The target is Spore-associated protein A from an unclassified Streptomyces.

Target sequence: MLAAGATIGLPGTAQAASAYNGACGSGYTVIDQQRLESGATVFLTYSSGGYNCVVTVREYTGVVESMNAWIMRSGDESSSDEDPGDFTSYAGPVYTYAKGSCVDWGGSYMYGSTTQRGTHCG

Starting minibinder sequence: DEEEEFLYLIENAKEMSEEEFNEFMKKLRQRNVEAFRMVLRYYRQNPEILKEKYGEDFRFSFT

Predicted complex (target, then binder):
């Protein structure tokens, strides 16, 4: 049997681990992400304390550019948190308590953006 | 009360160097995320405070 699995690179998990920068803090685990074609990834994280946190992280640090990261409990604008601004590396962290709720979340970098609604209910 | 704690946190931060401030914010995030959100919202809504103190190029460092 040839070792065909060893001759092709092992994609996947290294990409997610190497891109997330830890800005949500200890105890937060990435549970979802959306890559922006502009060269950043929006990460949704979760803590066992019931908080979700979002960051938008550029693949490469560079000149100041327009970015955002945001989150809220679905249907509850009073729970919203966001960090729109001009950044070199990442936007956020932003947090909301969402145990027992769905979350809306998203972010942007230059011309790329994502909006996720009604996700991760529970 | 929560207002007294917030005011104490803001007053205490006034004397910090940029490095001390970033570490203070990271520790606050770990200890009490709601207090962290309140303090962070204050500075995001009043960006001139940190820019005047630390320079126009100031950026938060949470990593």
């Amino acid at each position: 049997m040839l070792a065909a699995g060893a001759t092709i690179g092992l994609p996947g998990t290294a990409q997610a681990a190497s891109a997330y920068n830890g800005a949500c803090g200890s105890g937060y685990t990435v549970i979802d992400q959306q890559r922006l074609e502009s060269g950043a990834t929006v990460f949704l994280t979760y803590s066992s304390g019931g908080y979700n946190c979002v960051v938008t992280v550029r693949e490469y640090t560079g000149v100041v550019e327009s970015m955002n990261a945001w989150i809220m409990r679905s249907g509850d604008e009073s729970s919203s948190d966001e960090d729109p601004g001009d950044f070199t590396s990442y936007a956020g962290p932003v947090y909301t308590y969402a145990k027992g709720s769905c979350v809306d979340w998203g972010g942007s970098y230059m011309y790329g953006s994502t909006t996720q609604r009604g996700t991760h209910c529970g | 009360d929560e207002e007294e704690e917030f005011l104490y946190l803001i007053e205490n931060a006034k004397e910090m160097s940029e490095e001390e401030f970033n570490e203070f914010m990271k520790k606050l995030r770990q200890r009490n995320v709601e207090a962290f959100r309140m303090v962070l919202r204050y500075y995001r809504q009043n960006p001139e405070i940190l820019k005047e103190k630390y320079g126009e190029d100031f950026r938060f460092s949470f990593t």

All structures and outcomes described here are computed predictions, and none has been tested experimentally.

## Step 1: Q30E

Q30E, in the binder's second helix, was predicted to be advantageous. Glutamine had hydrogen-bonded to S26 in a target loop; glutamate kept that bond and also engaged the S26 backbone, probably because both carboxylate oxygens can accept hydrogen bonds. This variant became the reference, the design on which further mutations were made and judged.

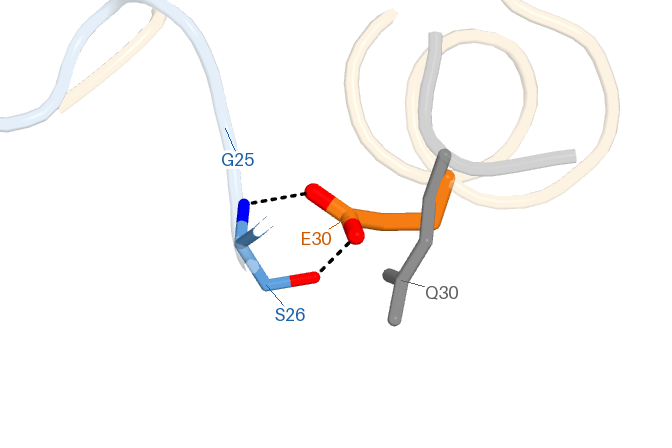
Q30E beside target G25 and S26, with the old side chain gray, the new one orange and target residues blue. Only one of the repeated predictions is pictured each time, with dashes for its possible hydrogen bonds; the discussion ignores those that don't recur across predictions.

## Step 2: E30R

E30R was expected to reduce affinity sharply. Arginine lost the bonds to target S26 and found no lasting partner, suggesting that this loop suits a hydrogen-bond acceptor better than a long, positively charged donor. The reference kept E30.

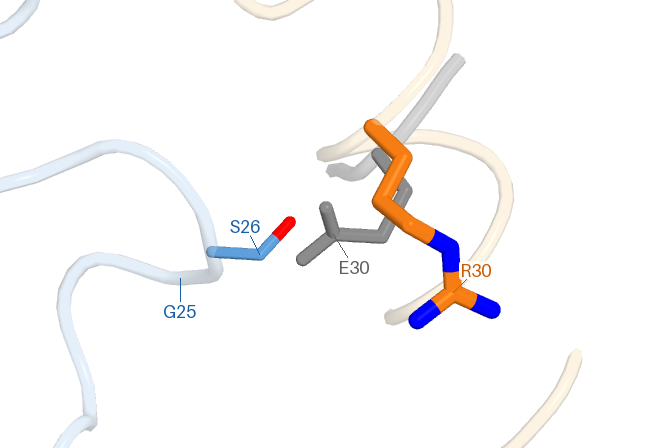
E30R beside target G25 and S26.

## Step 3: R37Y/R44W/S61R

R37Y/R44W/S61R was predicted to be highly damaging, and the binder could no longer be placed reliably. In the reference, R37 and R44 on the third helix formed salt bridges with target D81 and D83, respectively, while binder S61 only grazed target Y90. Removing positive charge from opposite an acidic patch was a plausible cause.

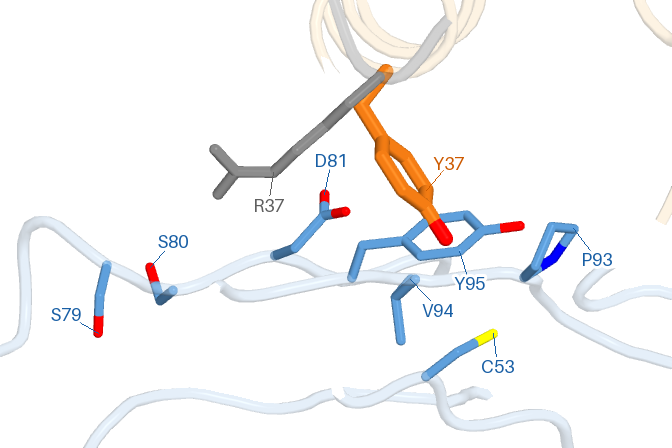
R37Y overlaid on the reference pose, near target S79, S80, D81 and Y95.

## Step 4: R29M/R59H/T63L

The prediction for R29M/R59H/T63L was very harmful, with no dependable binding geometry. R29, in the binder's second helix, had hydrogen-bonded to the backbone of target A23, a role methionine cannot readily fill. In the binder's tail, T63 had rested against target N21, A23 and Y90, whereas R59 made only glancing contact. Their separate effects could not be resolved.

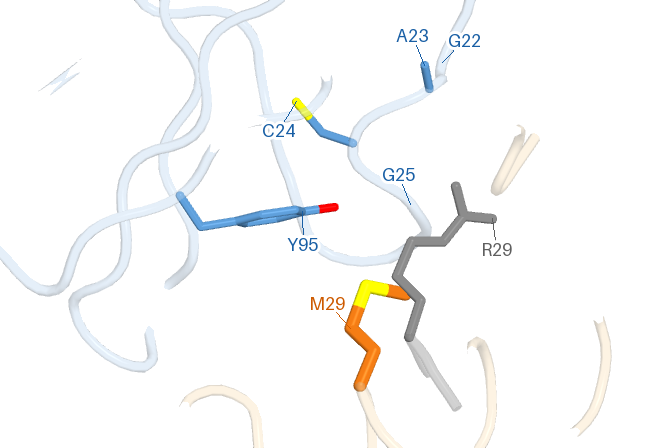
R29M near target A23, C24 and G25.

## Step 5: E34V/S61F/T63I

A large loss of affinity was expected from E34V/S61F/T63I, which left the binder's position uncertain. Valine could not reproduce the hydrogen bond from E34, on the third helix, to target Y51. The larger hydrophobic groups in the tail may also have fitted poorly around target Y90.

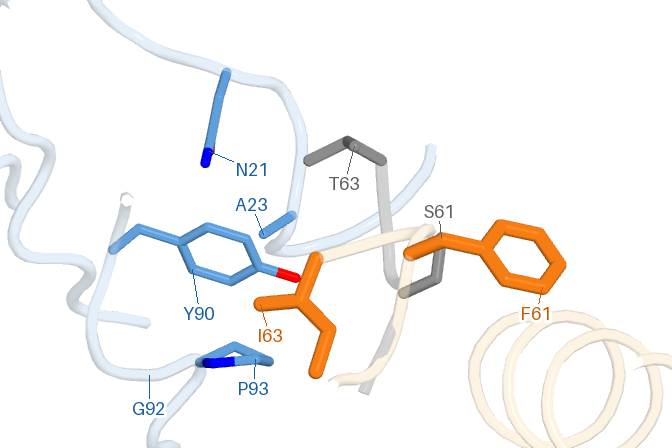
T63I and S61F overlaid on the reference pose, near target N21, A23 and Y90.

## Step 6: V33E

On its own, V33E was predicted to be severely damaging. V33, on the third helix, had nestled against the target's strand residues Y51 and Y95, and with glutamate no convincing complex emerged. Placing a charge between these rings probably cost hydration without providing a compensating partner.

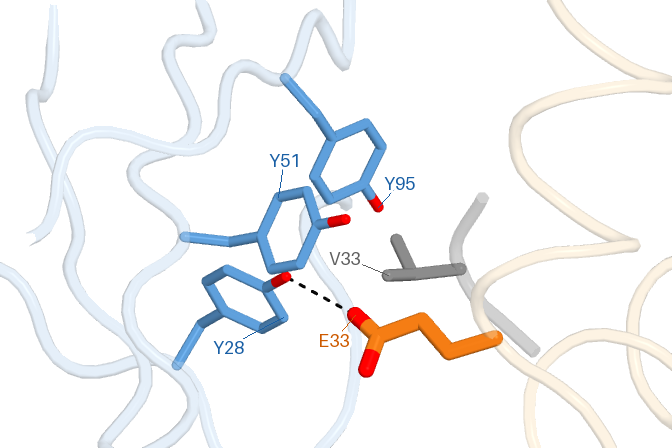
V33E among target Y28, Y51 and Y95.

## Step 7: R44Y

R44Y was predicted to be very harmful and gave no trustworthy pose. Arginine had lain against target D83, formed a salt bridge with it and hydrogen-bonded to the backbone of target G92 and P93. Tyrosine offers neither the charge nor the spread of donors, which likely explains why this one mutation was so costly.

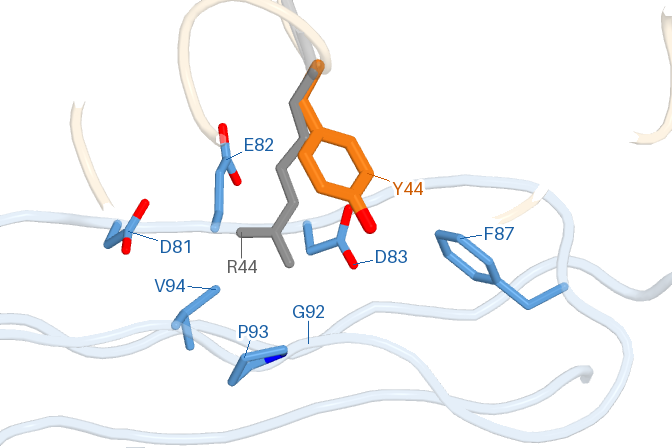
R44Y overlaid on the reference pose, near target D83, G92 and P93.

## Step 8: E34Q/F36W

E34Q/F36W was expected to reduce affinity greatly, and the binding mode became unclear. E34 had hydrogen-bonded to target Y51, while F36, on the same helix, lay against target P93 and Y95. Glutamine may have been a weaker acceptor, or tryptophan too bulky, but neither was tested alone.

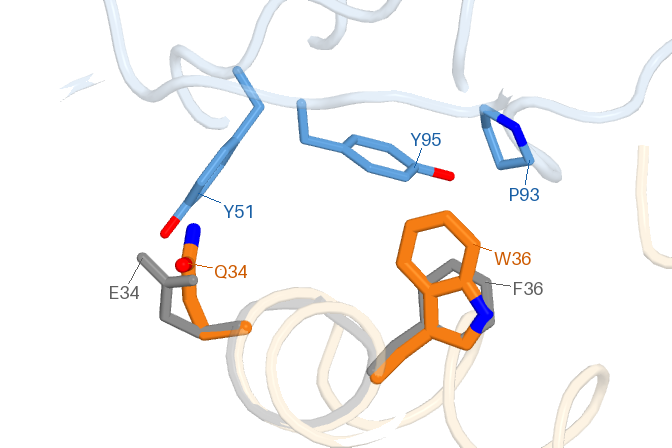
F36W and E34Q overlaid on the reference pose, near target Y51, P93 and Y95.

## Step 9: R31E/R37I

R31E/R37I was predicted to be helpful and became the reference. R37 had bonded to target D81 and the backbone of S79, S80 and Y95. Isoleucine gave up those bonds but kept the packing against Y95 and extended it to Y51, while binder F36 lost contact with target P93. A better hydrophobic fit may have outweighed the losses. Binder position 31 had no stable contact before or after, although an indirect contribution remained possible.

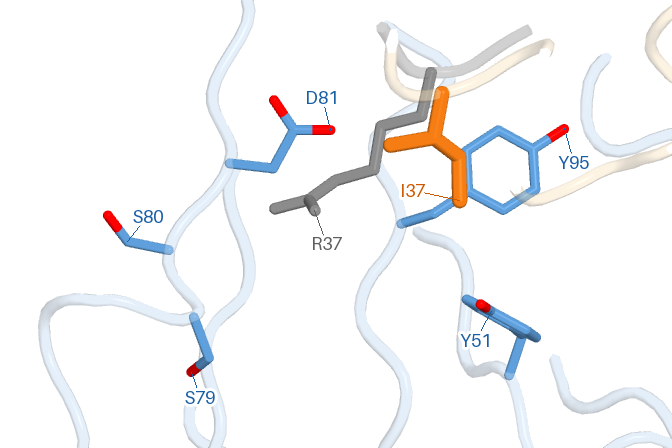
R37I near target Y51, D81 and Y95.

## Step 10: R29H/R44E

R29H/R44E was predicted to be strongly damaging. E44 put negative charge beside target D81 and D83, presumably turning attraction into repulsion. H29 engaged target Y28 and Y95 instead of the A23 backbone, and binder E30 lost its hold on target S26. New contacts from binder L40 and R41 did not compensate.

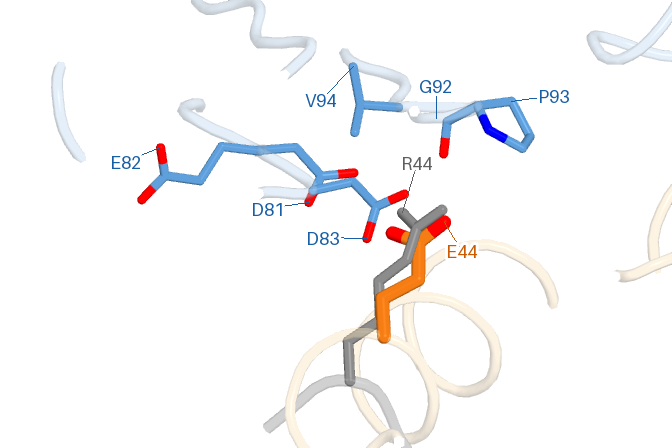
R44E near target D81, E82 and D83.

## Step 11: N12K/F36L/R41Q

N12K/F36L/R41Q was expected to enhance affinity, and all three mutations entered the reference. Leucine preserved the packing against target Y95, while Q41, on the third helix, replaced a salt bridge to target D81 with a hydrogen bond. Binder R59 gained packing against target F87, and position 12 in the first helix stayed out of steady contact. These changes did not clearly explain the gain.

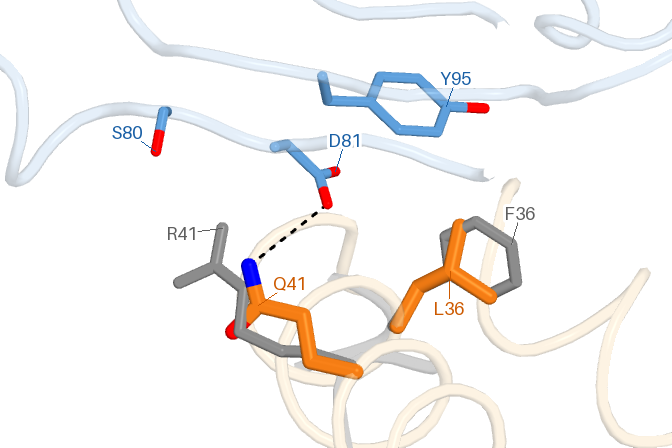
R41Q and F36L near target S80, D81 and Y95.

## Step 12: R44P/R59M/F60L

R44P/R59M/F60L was predicted to be highly harmful, with no reliable placement on the target. Proline removed the salt bridge to target D83 and may have distorted the third helix. In the tail, R59 had contacted target F87 and the D86 backbone, and the F60 backbone had bonded to target Y90, so several attachments were at risk together.

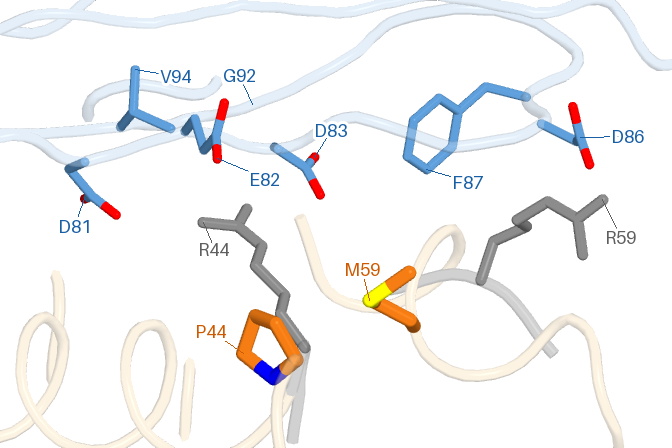
R44P and R59M overlaid on the reference pose, near target D83, D86 and F87.

## Step 13: E30S/R44Y/R59M

Affinity was expected to fall steeply with E30S/R44Y/R59M, and the modelled complex was too uncertain to interpret. R44Y had already been damaging alone and may have been sufficient here. Serine might also have been too short to maintain the bonds to target S26.

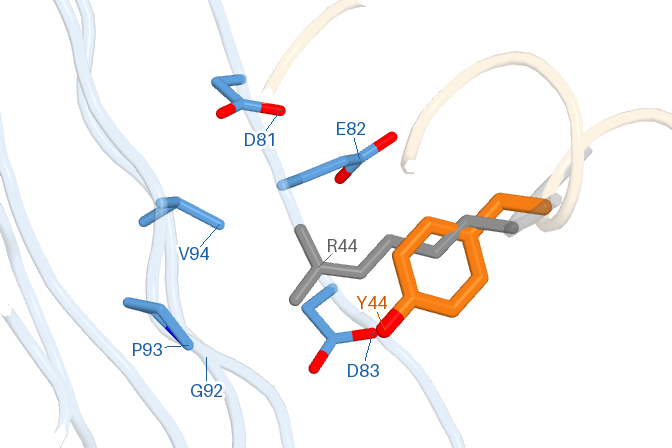
R44Y overlaid on the reference pose, near target D81, D83 and P93.

## Step 14: F62M

F62M, in the binder's tail, was predicted to be very damaging. Methionine nevertheless retained the packing against target A23 and P93 and the backbone hydrogen bond to target Y90; elsewhere, binder Q41 lost its bond to target D81. The contacts hardly explained so large an effect, though a flat, rigid ring may fit against proline better than a flexible chain.

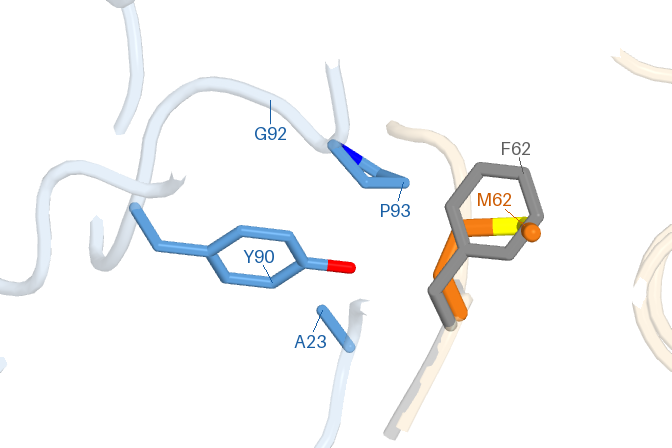
F62M near target A23, Y90 and P93.

## Step 15: E30K/Q41L/F62R

E30K/Q41L/F62R was expected to reduce affinity severely, and no clear pose remained. Each mutation had a plausible cost: lysine could not accept hydrogen bonds from target S26, leucine could not donate one to target D81, and arginine brought charge to the nonpolar contact with target A23 and P93.

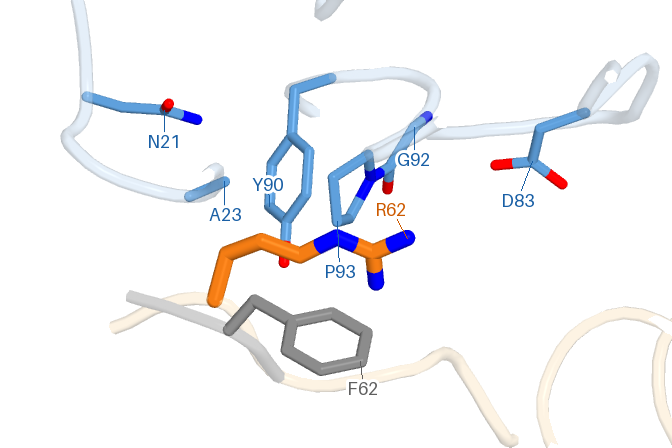
F62R overlaid on the reference pose, near target A23, Y90 and P93.

## Step 16: R29I/E30L

Together, R29I/E30L were predicted to be strongly harmful. Isoleucine leaned on target Y28 instead of bonding to the A23 backbone, and leucine merely brushed target S26. Contacts shifted elsewhere too, with binder L40 gaining target Y95 as V33 lost it. Hydrophobic side chains seemed poor partners for this loop's polar groups.

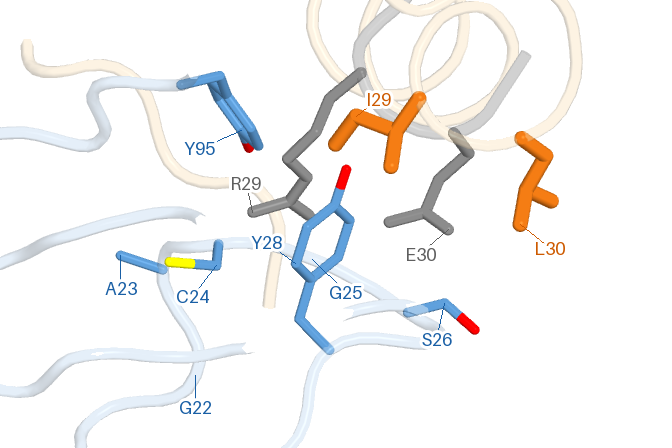
R29I and E30L near target A23, S26 and Y28.

## Step 17: I37F/R59Q/F60Y

A major drop in affinity was predicted for I37F/R59Q/F60Y. F37 touched target Y95 but no longer Y51, Q59 kept target F87 but lost the D86 backbone bond, and Y60 lost the backbone bond to target Y90. An added salt bridge from binder R44 to target D81 was apparently insufficient to offset these changes.

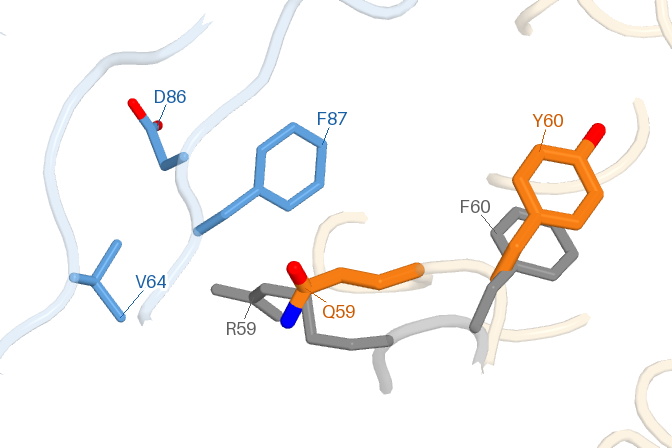
R59Q and F60Y near target V64, D86 and F87.

## Step 18: R29V/I37L/R44M

R29V/I37L/R44M was predicted to be severely damaging and left the binder without a well-defined position. Valine and methionine lacked the donors that had reached target A23, D83 and P93. That seemed a likelier cause than the conservative I37L, although the mutations were not separated.

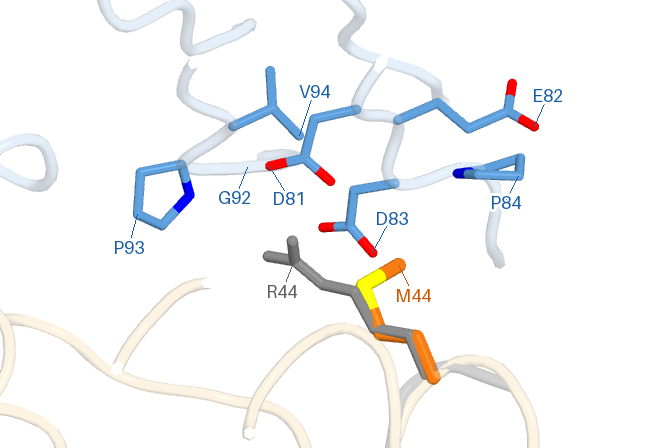
R44M overlaid on the reference pose, near target D83, G92 and P93.

## Step 19: R29W/E30H/Q41K

R29W/E30H/Q41K was expected to reduce affinity greatly. Tryptophan spread over target C24, G25, S26 and Y28 and bonded to Y95, while lysine reached the target's S80 backbone. However, H30 had no stable partner, binder E34 lost its bond to target Y51, and binder F62 lost its contacts with target A23 and Y90. The new contacts appeared to come at the expense of the wider interface.

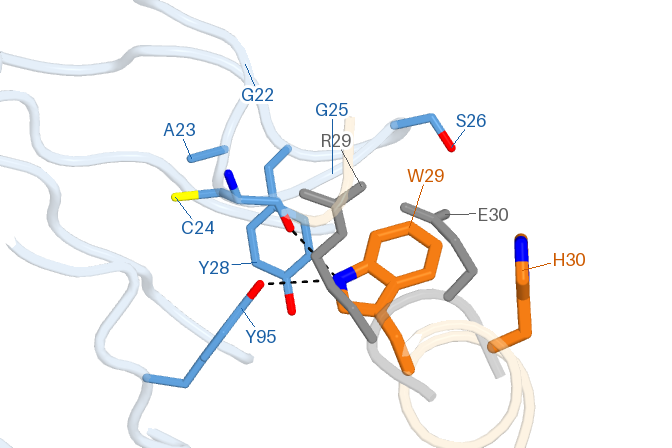
R29W and E30H near target C24, S26, Y28 and Y95.

## The final design

The best design was the reference from step 11, carrying N12K/Q30E/R31E/F36L/R37I/R41Q. It was predicted to be far better than the start, and its interface was modelled with confidence.

Final sequence: DEEEEFLYLIEKAKEMSEEEFNEFMKKLREENVEALIMVLQYYRQNPEILKEKYGEDFRFSFT

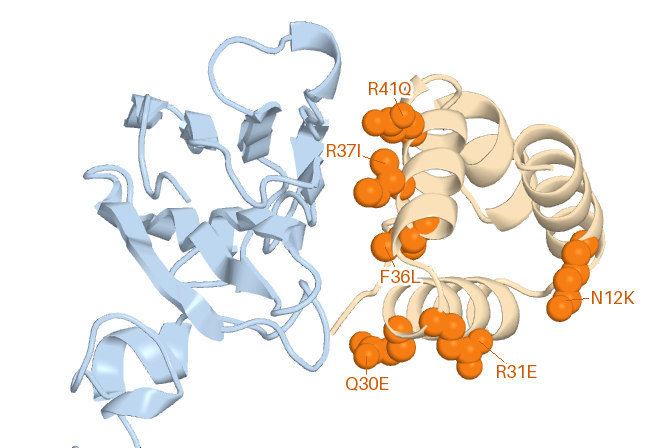
The final complex, with the target pale blue, the binder pale orange and side chains that differ from the start as orange spheres.

At the centre of the interface, the predictions favor aliphatic side chains against the target's tyrosines: binder V33 and I37 on Y51 and Y95, and L36 on Y95, with E34 hydrogen-bonding to Y51. Polar residues flank this patch. On one side, binder E30 accepts hydrogen bonds from target S26, and R29 donates to the backbone of target A23. On the other, binder R44 pairs with target D83 and the P93 backbone, while neutral Q41 suffices at target D81. In the tail, the predictions favor aromatic F62 against target A23 and P93, supported by binder R59, F60 and T63 around target F87 and Y90.

The evidence is clearest for binder E30, V33, R44 and F62, each tested by single mutations; the other preferences rest on combinations. The predictions argue against positive charge at 30, an acid at 33, any tested replacement of R44 or F62, and trading the hydrogen bonds at 29 and 30 for hydrophobic bulk.